User: The target is disease resistance-like protein DSC1 isoform X1, from Malus sylvestris.

Target sequence: MTSINCTVHVRSTITSCIIRLQLSSSTFKEMYNLRLLKIHGSEDFPKFIGFHDAIFGEVYYKIDLSQGLESLPNALRYLCWDRYPLKSLPSKFSPNNLVELRMPYSRLEVPLWNKNQNLGNLKVIDLSYCTHLAEVPDLSRTSKIEHINFSGCIRLTRIPSYFKDFDKLTYLHLGHSENLKSFPQMPDNIEFLDLSFTTIKELPTSAIQCLLGLTTIKLSYCK

Starting minibinder: MKIILELILKDGKKIKRLQIIQDENTSEKLVKGAFKVMKKNIKKEIKKLNNKDYIIELRIREEEE

Co-folded model of the target and the binder:
């Protein structure tokens, strides 16, 4: 029996602080036709006044992968996994079919995949608030990339120069990536650019000449 | 502060909208650079109009998203 879509929706009503799901390392091994995997928590989180040590807490969940993760299905087109608990994707996963990769608040480090990994179908990457991420994963082969969100990646210090070659990139969010010090090279079709809460202090002349499609630029708190 | 620039044809059709979000903590050089980007965007769009009549509307708000 093969699933094309698998969505794990984690929800708690009010009284639990942590919902724990245990997954074996081989959980996804036989899911050859799985094209969408989505694991996320719902933020039905009212403003709590609410119970002893967690009265200011959020609803949390934790996927327990104590034995690691052996593989992910190579047919995946959409991988959305909030709070992914491992430092990288499984070595037995080829991400070349991915159209979207969204893993916000995850413990990811580099490398996520081998250098020069073919990501020719990738249009969207969201690694927002991956606070252990010290380098941009290798995106040198993402000819279709349209949307990049690295907001809150507090350890990033630079953006690779090949970003200037992303001729379909329209959305670049680097807000709260507070250690970025220099303006990144970027293509001329950006429509949304967020540099808020970074230490970038000026737009170079080359950027002024190329930001001609812009509809929004956010520069708050760029001291 | 949100600065919204719109280029509008005389019949009311909006052909460009650009917004800049900045505040008193945005460096002076960034503020000047953002203004230059705004000017370049307007010049580019006006050239495309090829002498059609237009209106430029500039609004300033204190709202932030």
């Amino acid at each position: 029996m093969t699933s094309i879509n698998c969505t794990v929706h984690v929800r708690s009503t009010i009284t639990s602080c942590i919902i724990r799901l245990q997954l074996s390392s081989s959980t996804f091994k036989e899911m050859y036709n799985l094209r969408l995997l989505k694991i996320h928590g719902s933020e039905d989180f009212p403003k709590f006044i609410g119970f002893h040590d967690a009265i200011f807490g959020e609803v949390y969940y934790k996927i327990d992968l104590s034995q690691g993760l052996e593989s992910l299905p190579n047919a995946l087109r959409y991988l959305c996994w909030d709070r992914y608990p491992l430092k990288s994707l499984p070595s037995k996963f080829s991400p070349n079919n991915l159209v979207e990769l969204r893993m916000p608040y995850s413990r990811l480090e580099v490398p996520l995949w081998n250098k020069n990994q073919n990501l020719g179908n990738l249009k969207v990457i969201d690694l927002s608030y991956c606070t252990h991420l010290a380098e941009v994963p290798d995106l040198s082969r993402t000819s279709k990339i349209e949307h990049i969100n690295f907001s809150g990646c507090i350890r990033l210090t630079r953006i690779p120069s090949y970003f200037k070659d992303f001729d379909k990139l329209t959305y670049l969010h680097l807000g709260h990536s507070e250690n970025l010090k220099s303006f990144p090279q970027m293509p001329d079709n950006i429509e949304f650019l967020d540099l808020s809460f970074t230490t970038i202090k000026e737009l170079p002349t080359s950027a002024i000449q190329c930001l001609l499609g812009l509809t929004t630029i956010k520069l708050s708190y760029c001291k | 502060m949100k600065i919204i620039l719109e280029l509008i044809l005389k019949d009311g059709k909006k052909i460009k909208r650009l917004q800049i979000i900045q505040d008193e903590n945005t460096s002076e050089k960034l503020v000047k650079g953002a203004f230059k980007v705004m000017k370049k965007n307007i010049k580019k769009e006006i050239k495309k109009l090829n002498n059609k009549d237009y209106i430029i509307e500039l609004r300033i708000r204190e709202e932030e998203e």

Expert: All structures and binding effects here are computed rather than measured.

User: Is binding lower or higher after the binder edits S27F, K36E, K40M and E65N?

Expert: Much lower, by prediction. In the starting design, loop residue S27 hydrogen-bonds to the backbone of target K201 and C222, while helix residues K36 and K40 rest against target I208 and Q209. E65 makes no lasting contact. The mutant cannot be placed reliably on the target. Phenylalanine may crowd the serine's site, but no edit is isolated. The starting design remains the parent.

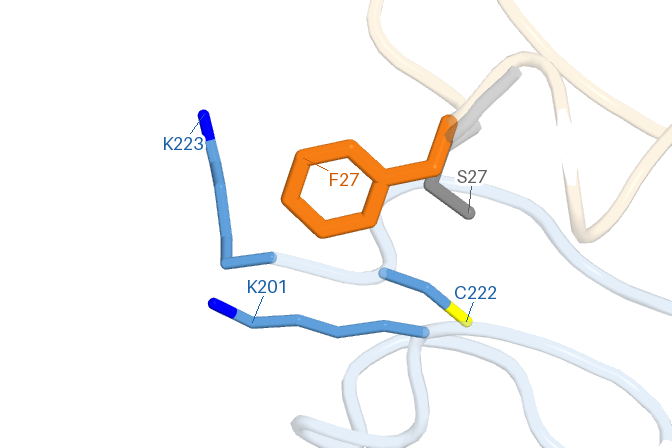
S27F beside target K201, C222 and K223, with the old side chain gray, the new one orange and target residues blue. Throughout, dashed lines are the polar contacts of just the one model drawn; the description keeps to bonds found in a majority of the models.

User: Should I worry about what N25Y and E65D do to binding?

Expert: No, they are predicted to enhance it, and both join the parent. In the binder's loop, N25 touches target Y221 and K223, whereas Y25 touches only Y221. Pairing two aromatic rings might help, though E65D could contribute despite making no stable target contact.

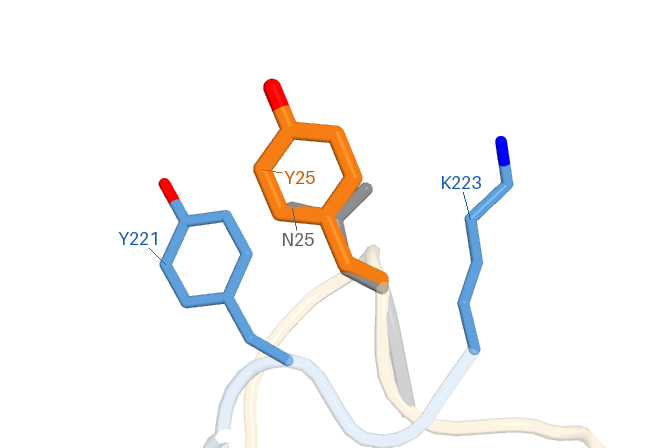
N25Y with target Y221 and K223.

User: Identify the impact of L30D and K40Q on binding strength.

Expert: Predicted strength decreases, so the parent stays. L30, on the binder's helix, nestles among target I200, K201, E202, L203, L219 and C222, and K40 lies against target Q209 and L212. The mutant has no dependable bound structure. Burying a charged aspartate in that largely hydrophobic pocket is a plausible cost, but K40Q may share the blame.

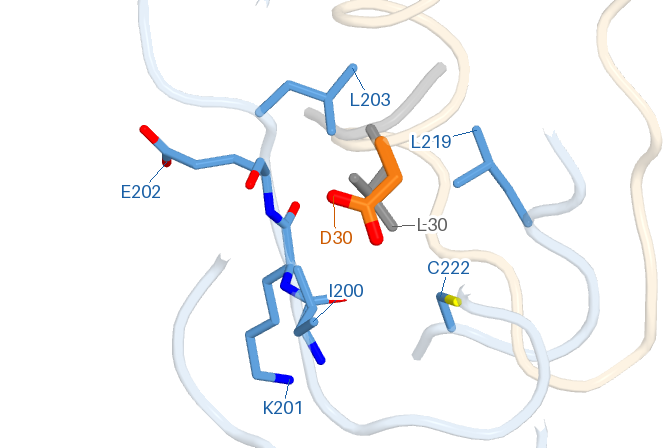
L30D overlaid on the parent's pose, among target I200, L203, L219 and C222.

User: Does binding go down or up with Q22F, Y25E and K40R?

Expert: It is predicted to go far down, and the parent is kept. Binder Q22, on the second strand, only grazes target L219 and S220. Y25 leans on target Y221, and K40 on Q209 and L212. The mutant's placement is uncertain, so contacts cannot show which edit matters.

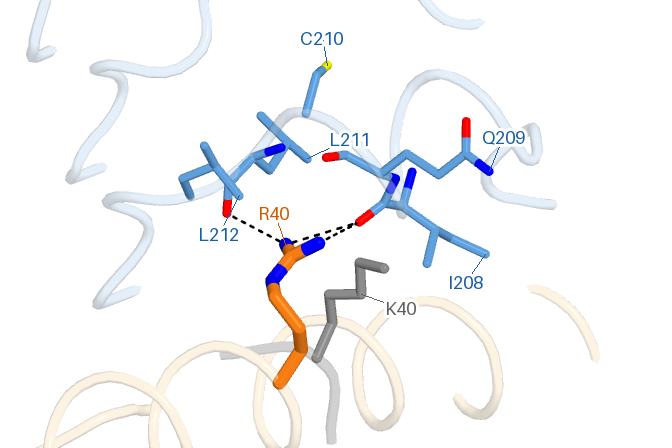
K40R beside target residues I208 through L212.

User: Are Q19T and L30N cause for concern?

Expert: Yes, binding is predicted to worsen greatly, and neither is kept. Binder Q19 pairs its backbone with target T215 and I217 and hydrogen-bonds to T216, a bond the shorter threonine might miss. Asparagine would put a polar amide into the pocket that L30 fills. Both explanations are inferences, since no reliable complex emerges.

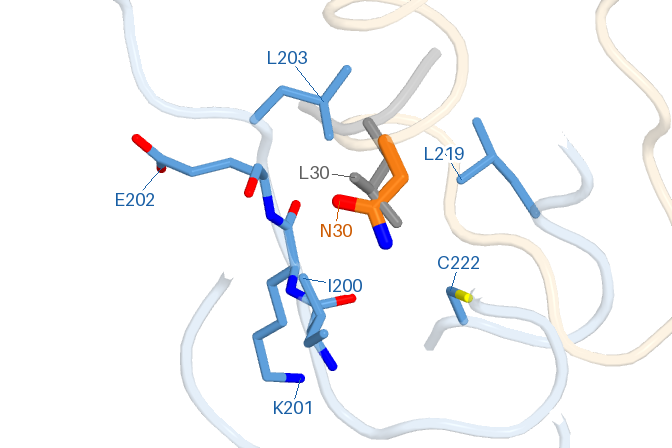
L30N overlaid on the parent's pose, with target I200, L203, L219 and C222.

User: What impact do Q22F and Y25E have without K40R?

Expert: Computed binding strength again decreases sharply, leaving the parent unchanged. The loss therefore does not require K40R. A bulky ring near target L219 and S220, the removal of the ring beside target Y221, or their combination could be responsible. There is no trustworthy structure to decide among them.

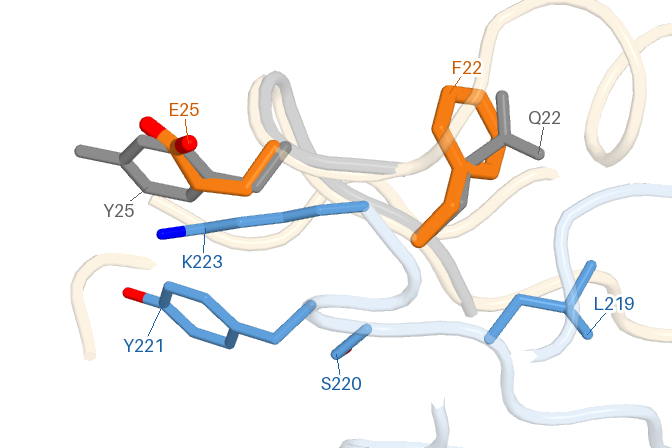
Y25E and Q22F with target L219, S220, Y221 and K223.

User: Is binding lower or higher after K44R and D53G?

Expert: Higher in the prediction, making this mutant the parent. Binder R44 lies against target L212 as the lysine does, and loop position 53 has no lasting contact either way. Elsewhere, binder V37 gains contact with target L211 and L214, and M38 with L214. Binder K16 and L18 lose their hold on L214, and K40 on target Q209. The helix may settle better against these leucines, though neither edit can be credited alone.

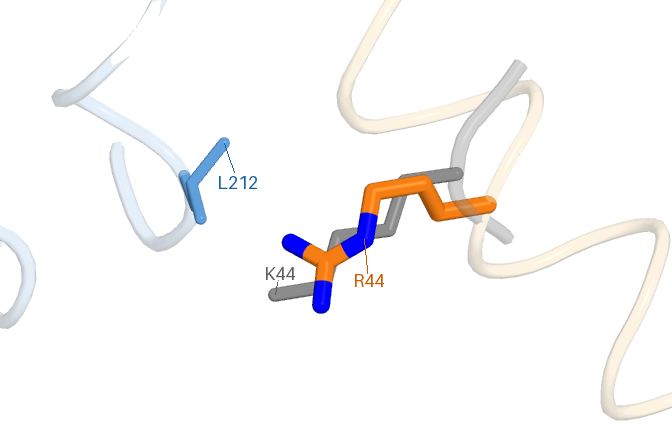
K44R beside target L212.

User: Should I be worried about G33Y, V37A and M38N?

Expert: Yes, binding is expected to be far worse, so the parent stands. Binder G33 skims target L203 and I208, V37 meets I208, L211 and L214, and M38 lies along L214 through I217. The mutant finds no convincing position. Tyrosine may be too large for the glycine's space, while alanine and asparagine would strip hydrophobic surface from the same helix face.

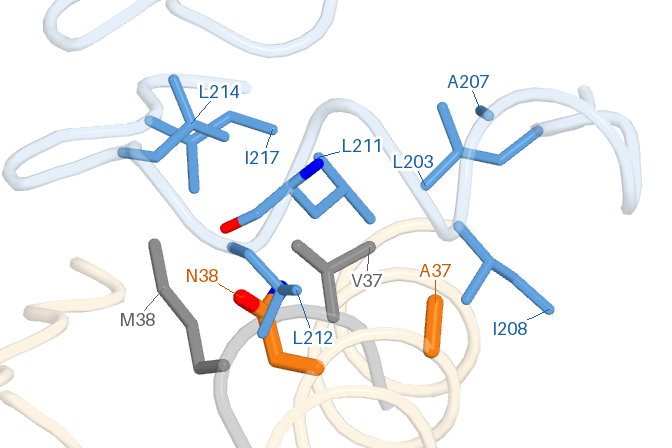
V37A and M38N with target I208, L211, L214 and I217.

User: Identify the effect of Q22H and T26L on binding strength.

Expert: Modelled strength drops steeply, and both are discarded. Binder Q22 has only glancing contacts, but loop residue T26 sits against target L219 and hydrogen-bonds to its backbone. Leucine has no hydroxyl for such a bond. That may explain the drop, although the mutant's contacts are unresolved and Q22H could also matter.

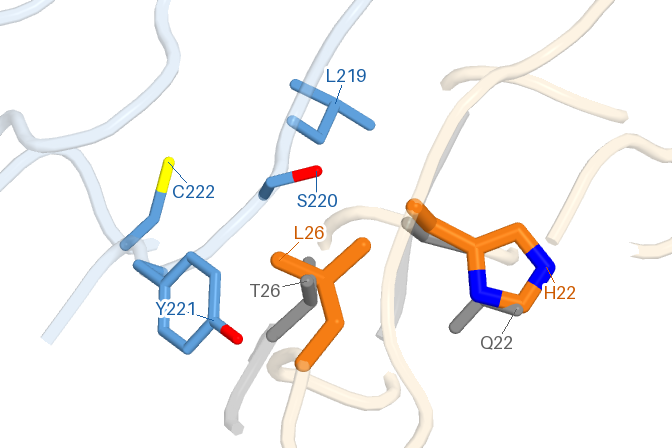
T26L and Q22H beside target L219 through C222.

User: Is binding weaker or stronger with S27K and L30R?

Expert: Far weaker, as modelled, so the parent is retained. Binder S27 and L30 both hydrogen-bond to the backbone of target K201, and L30 fills the adjoining pocket. No reliable arrangement appears for the mutant. Long, positively charged side chains probably fit this snug site poorly, especially near target K201 and K223.

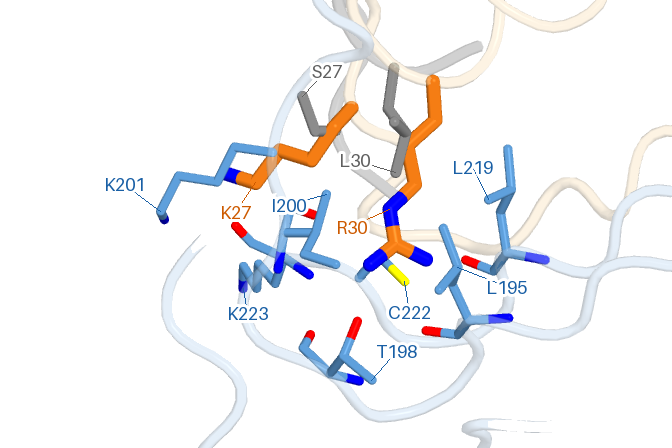
L30R and S27K overlaid on the parent's pose, with target I200, K201, L219, C222 and K223.

User: Is I21Y anything to worry about?

Expert: Yes, predicted binding is much worse, and the edit is dropped. Tyrosine keeps the strand's backbone bonds to target I217 and L219 and its contact with K218. It also reaches target T216, and binder D23 gains contact with target Y221. However, binder K29 loses its salt bridge to target E202, and M38 loses touch with target L214 and T215. The larger ring may shift the binder enough to loosen its helix.

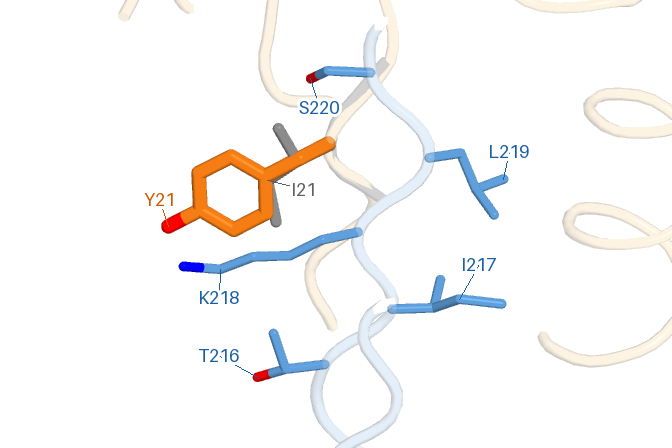
I21Y along target T216 through S220.

User: What does K40R alone do to binding strength?

Expert: Predicted strength increases, and R40 enters the parent. The binder's lysine only brushes target I208, Q209 and L212. Arginine rests on L212 and hydrogen-bonds to the backbone of I208 and L211. Its broad guanidinium group can bridge backbone carbonyls, which likely explains the gain.

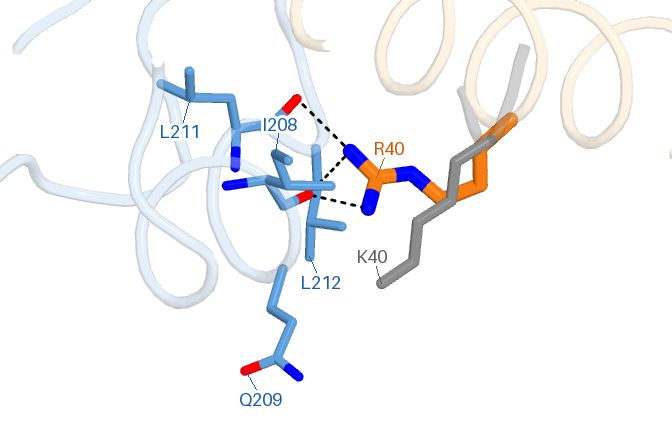
K40R with target I208, Q209, L211 and L212.

User: Is binding lower or higher after T26S, S27A and A34S?

Expert: Much lower by computation, so none carries forward. In the parent, T26 and S27 fasten the loop to the backbone of target L219, K201 and C222, and helix residue A34 touches target I217. The edits remove a methyl at 26 and a hydroxyl at 27, and add a hydroxyl at a nonpolar contact. Any could hurt, and the mutant's placement is too uncertain to say which.

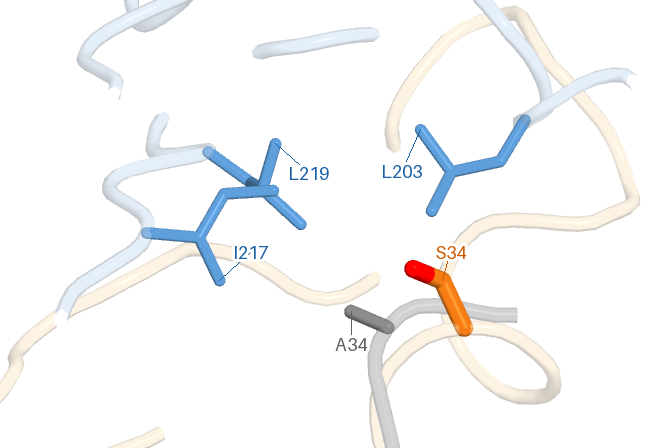
A34S overlaid on the parent's pose, with target L203, I217 and L219.

User: Should Q22R and R40K concern me?

Expert: Yes, binding is predicted to worsen, and the parent stays. Binder K40 keeps contact with target L212 but loses arginine's backbone bonds to I208 and L211. This reverses an edit that helps on its own, so it probably contributes. Binder R22 merely grazes target S220, no longer reaching L219, and its share is unknown.

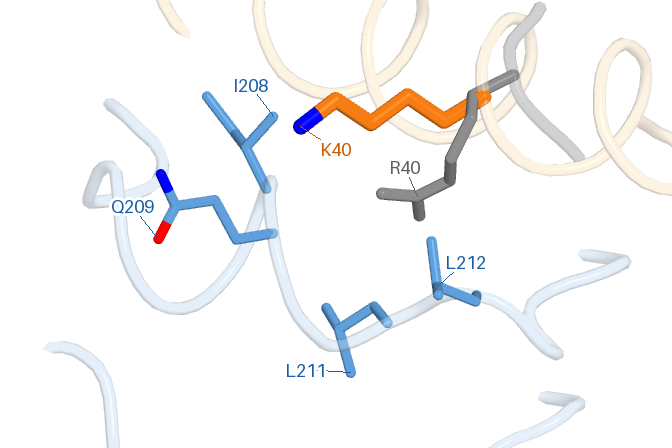
R40K with target I208, Q209, L211 and L212.

User: Identify the impact of Y25E, K36L, N50K and E62K.

Expert: Computed binding strength increases, and all four pass into the parent. Binder E25 touches target Y221 and K223, as Y25 does in the preceding parent, and its negative charge may suit that lysine. L36 meets target I208 more lightly than K36, while positions 50 and 62 make no stable contact. No edit is isolated, but tolerance of E25 here casts suspicion on Q22F in the earlier pair.

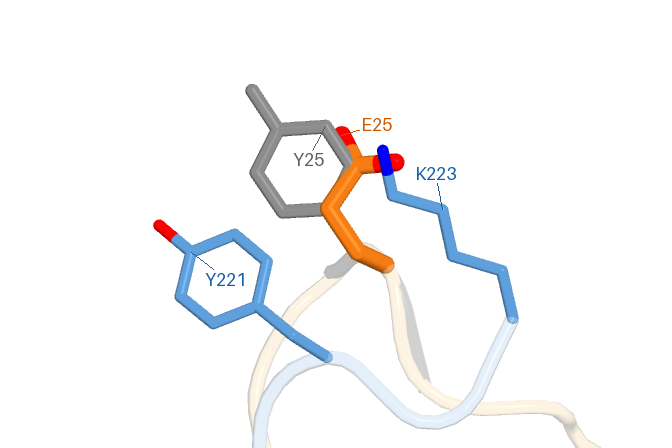
Y25E beside target Y221 and K223.

User: Does binding fall or rise with I15V, N51S and R61Y?

Expert: It is predicted to rise, and this mutant becomes the parent. The edits lie on the binder's second strand, helix and third strand, respectively. None of these positions holds a target contact before or after, so the contacts do not explain the gain.

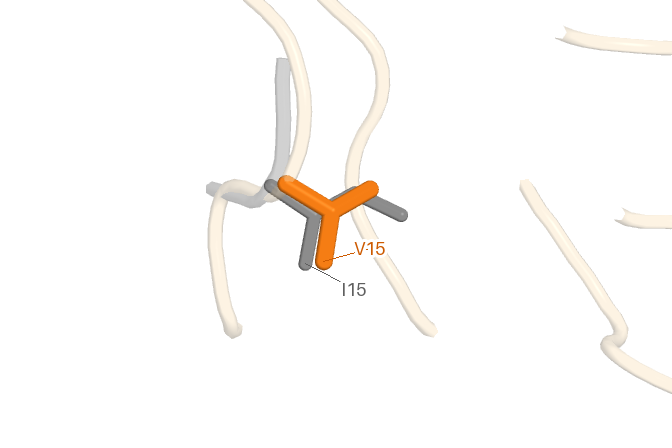
I15V, with no target residue near enough to be drawn.

User: Which design is best overall?

Expert: That latest parent, with far better predicted binding than the start and a confidently modelled interface. It carries I15V, N25E, K36L, K40R, K44R, N50K, N51S, D53G, R61Y, E62K and E65D.

Final sequence: MKIILELILKDGKKVKRLQIIQDEETSEKLVKGAFLVMKRNIKREIKKLKSKGYIIELRIYKEED

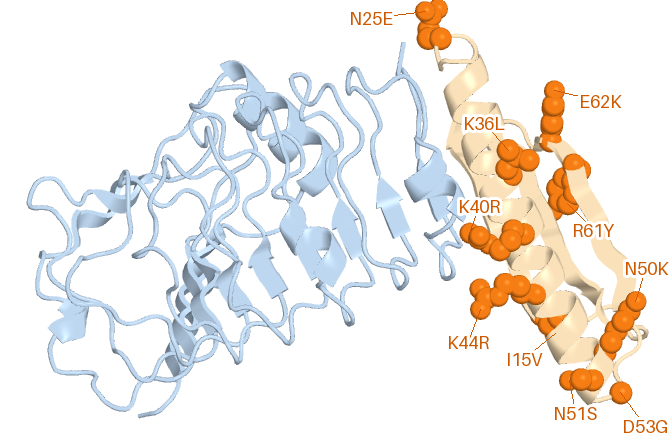
The final complex, with the target pale blue, the binder pale orange and side chains that differ from the start as orange spheres.

User: What does this target want from a binder?

Expert: The predictions favor a binder strand whose Q19 and I21 pair backbone to backbone with target T215, I217 and L219. In the following loop, they favor small hydroxyl-bearing T26 and S27 against the target backbone, and accept E25, which forms a salt bridge with target K223 in the final model.

On the helix, they favor L30 in the pocket lined by target I200, L203, L219 and C222, with K29 pairing with target E202. Nonpolar A34, V37 and M38 cover target I208, L214 and I217. R40, N41 and R44 hydrogen-bond to the target backbone around L212, with arginine at 40 the best-supported single gain.

The predictions argue against tyrosine at 21. Less directly, because the edits come in groups, they disfavor polar or charged residues at 30, bulky replacements at 22 or 33, changes to T26 and S27, and a smaller or more polar helix face at 34, 37 and 38.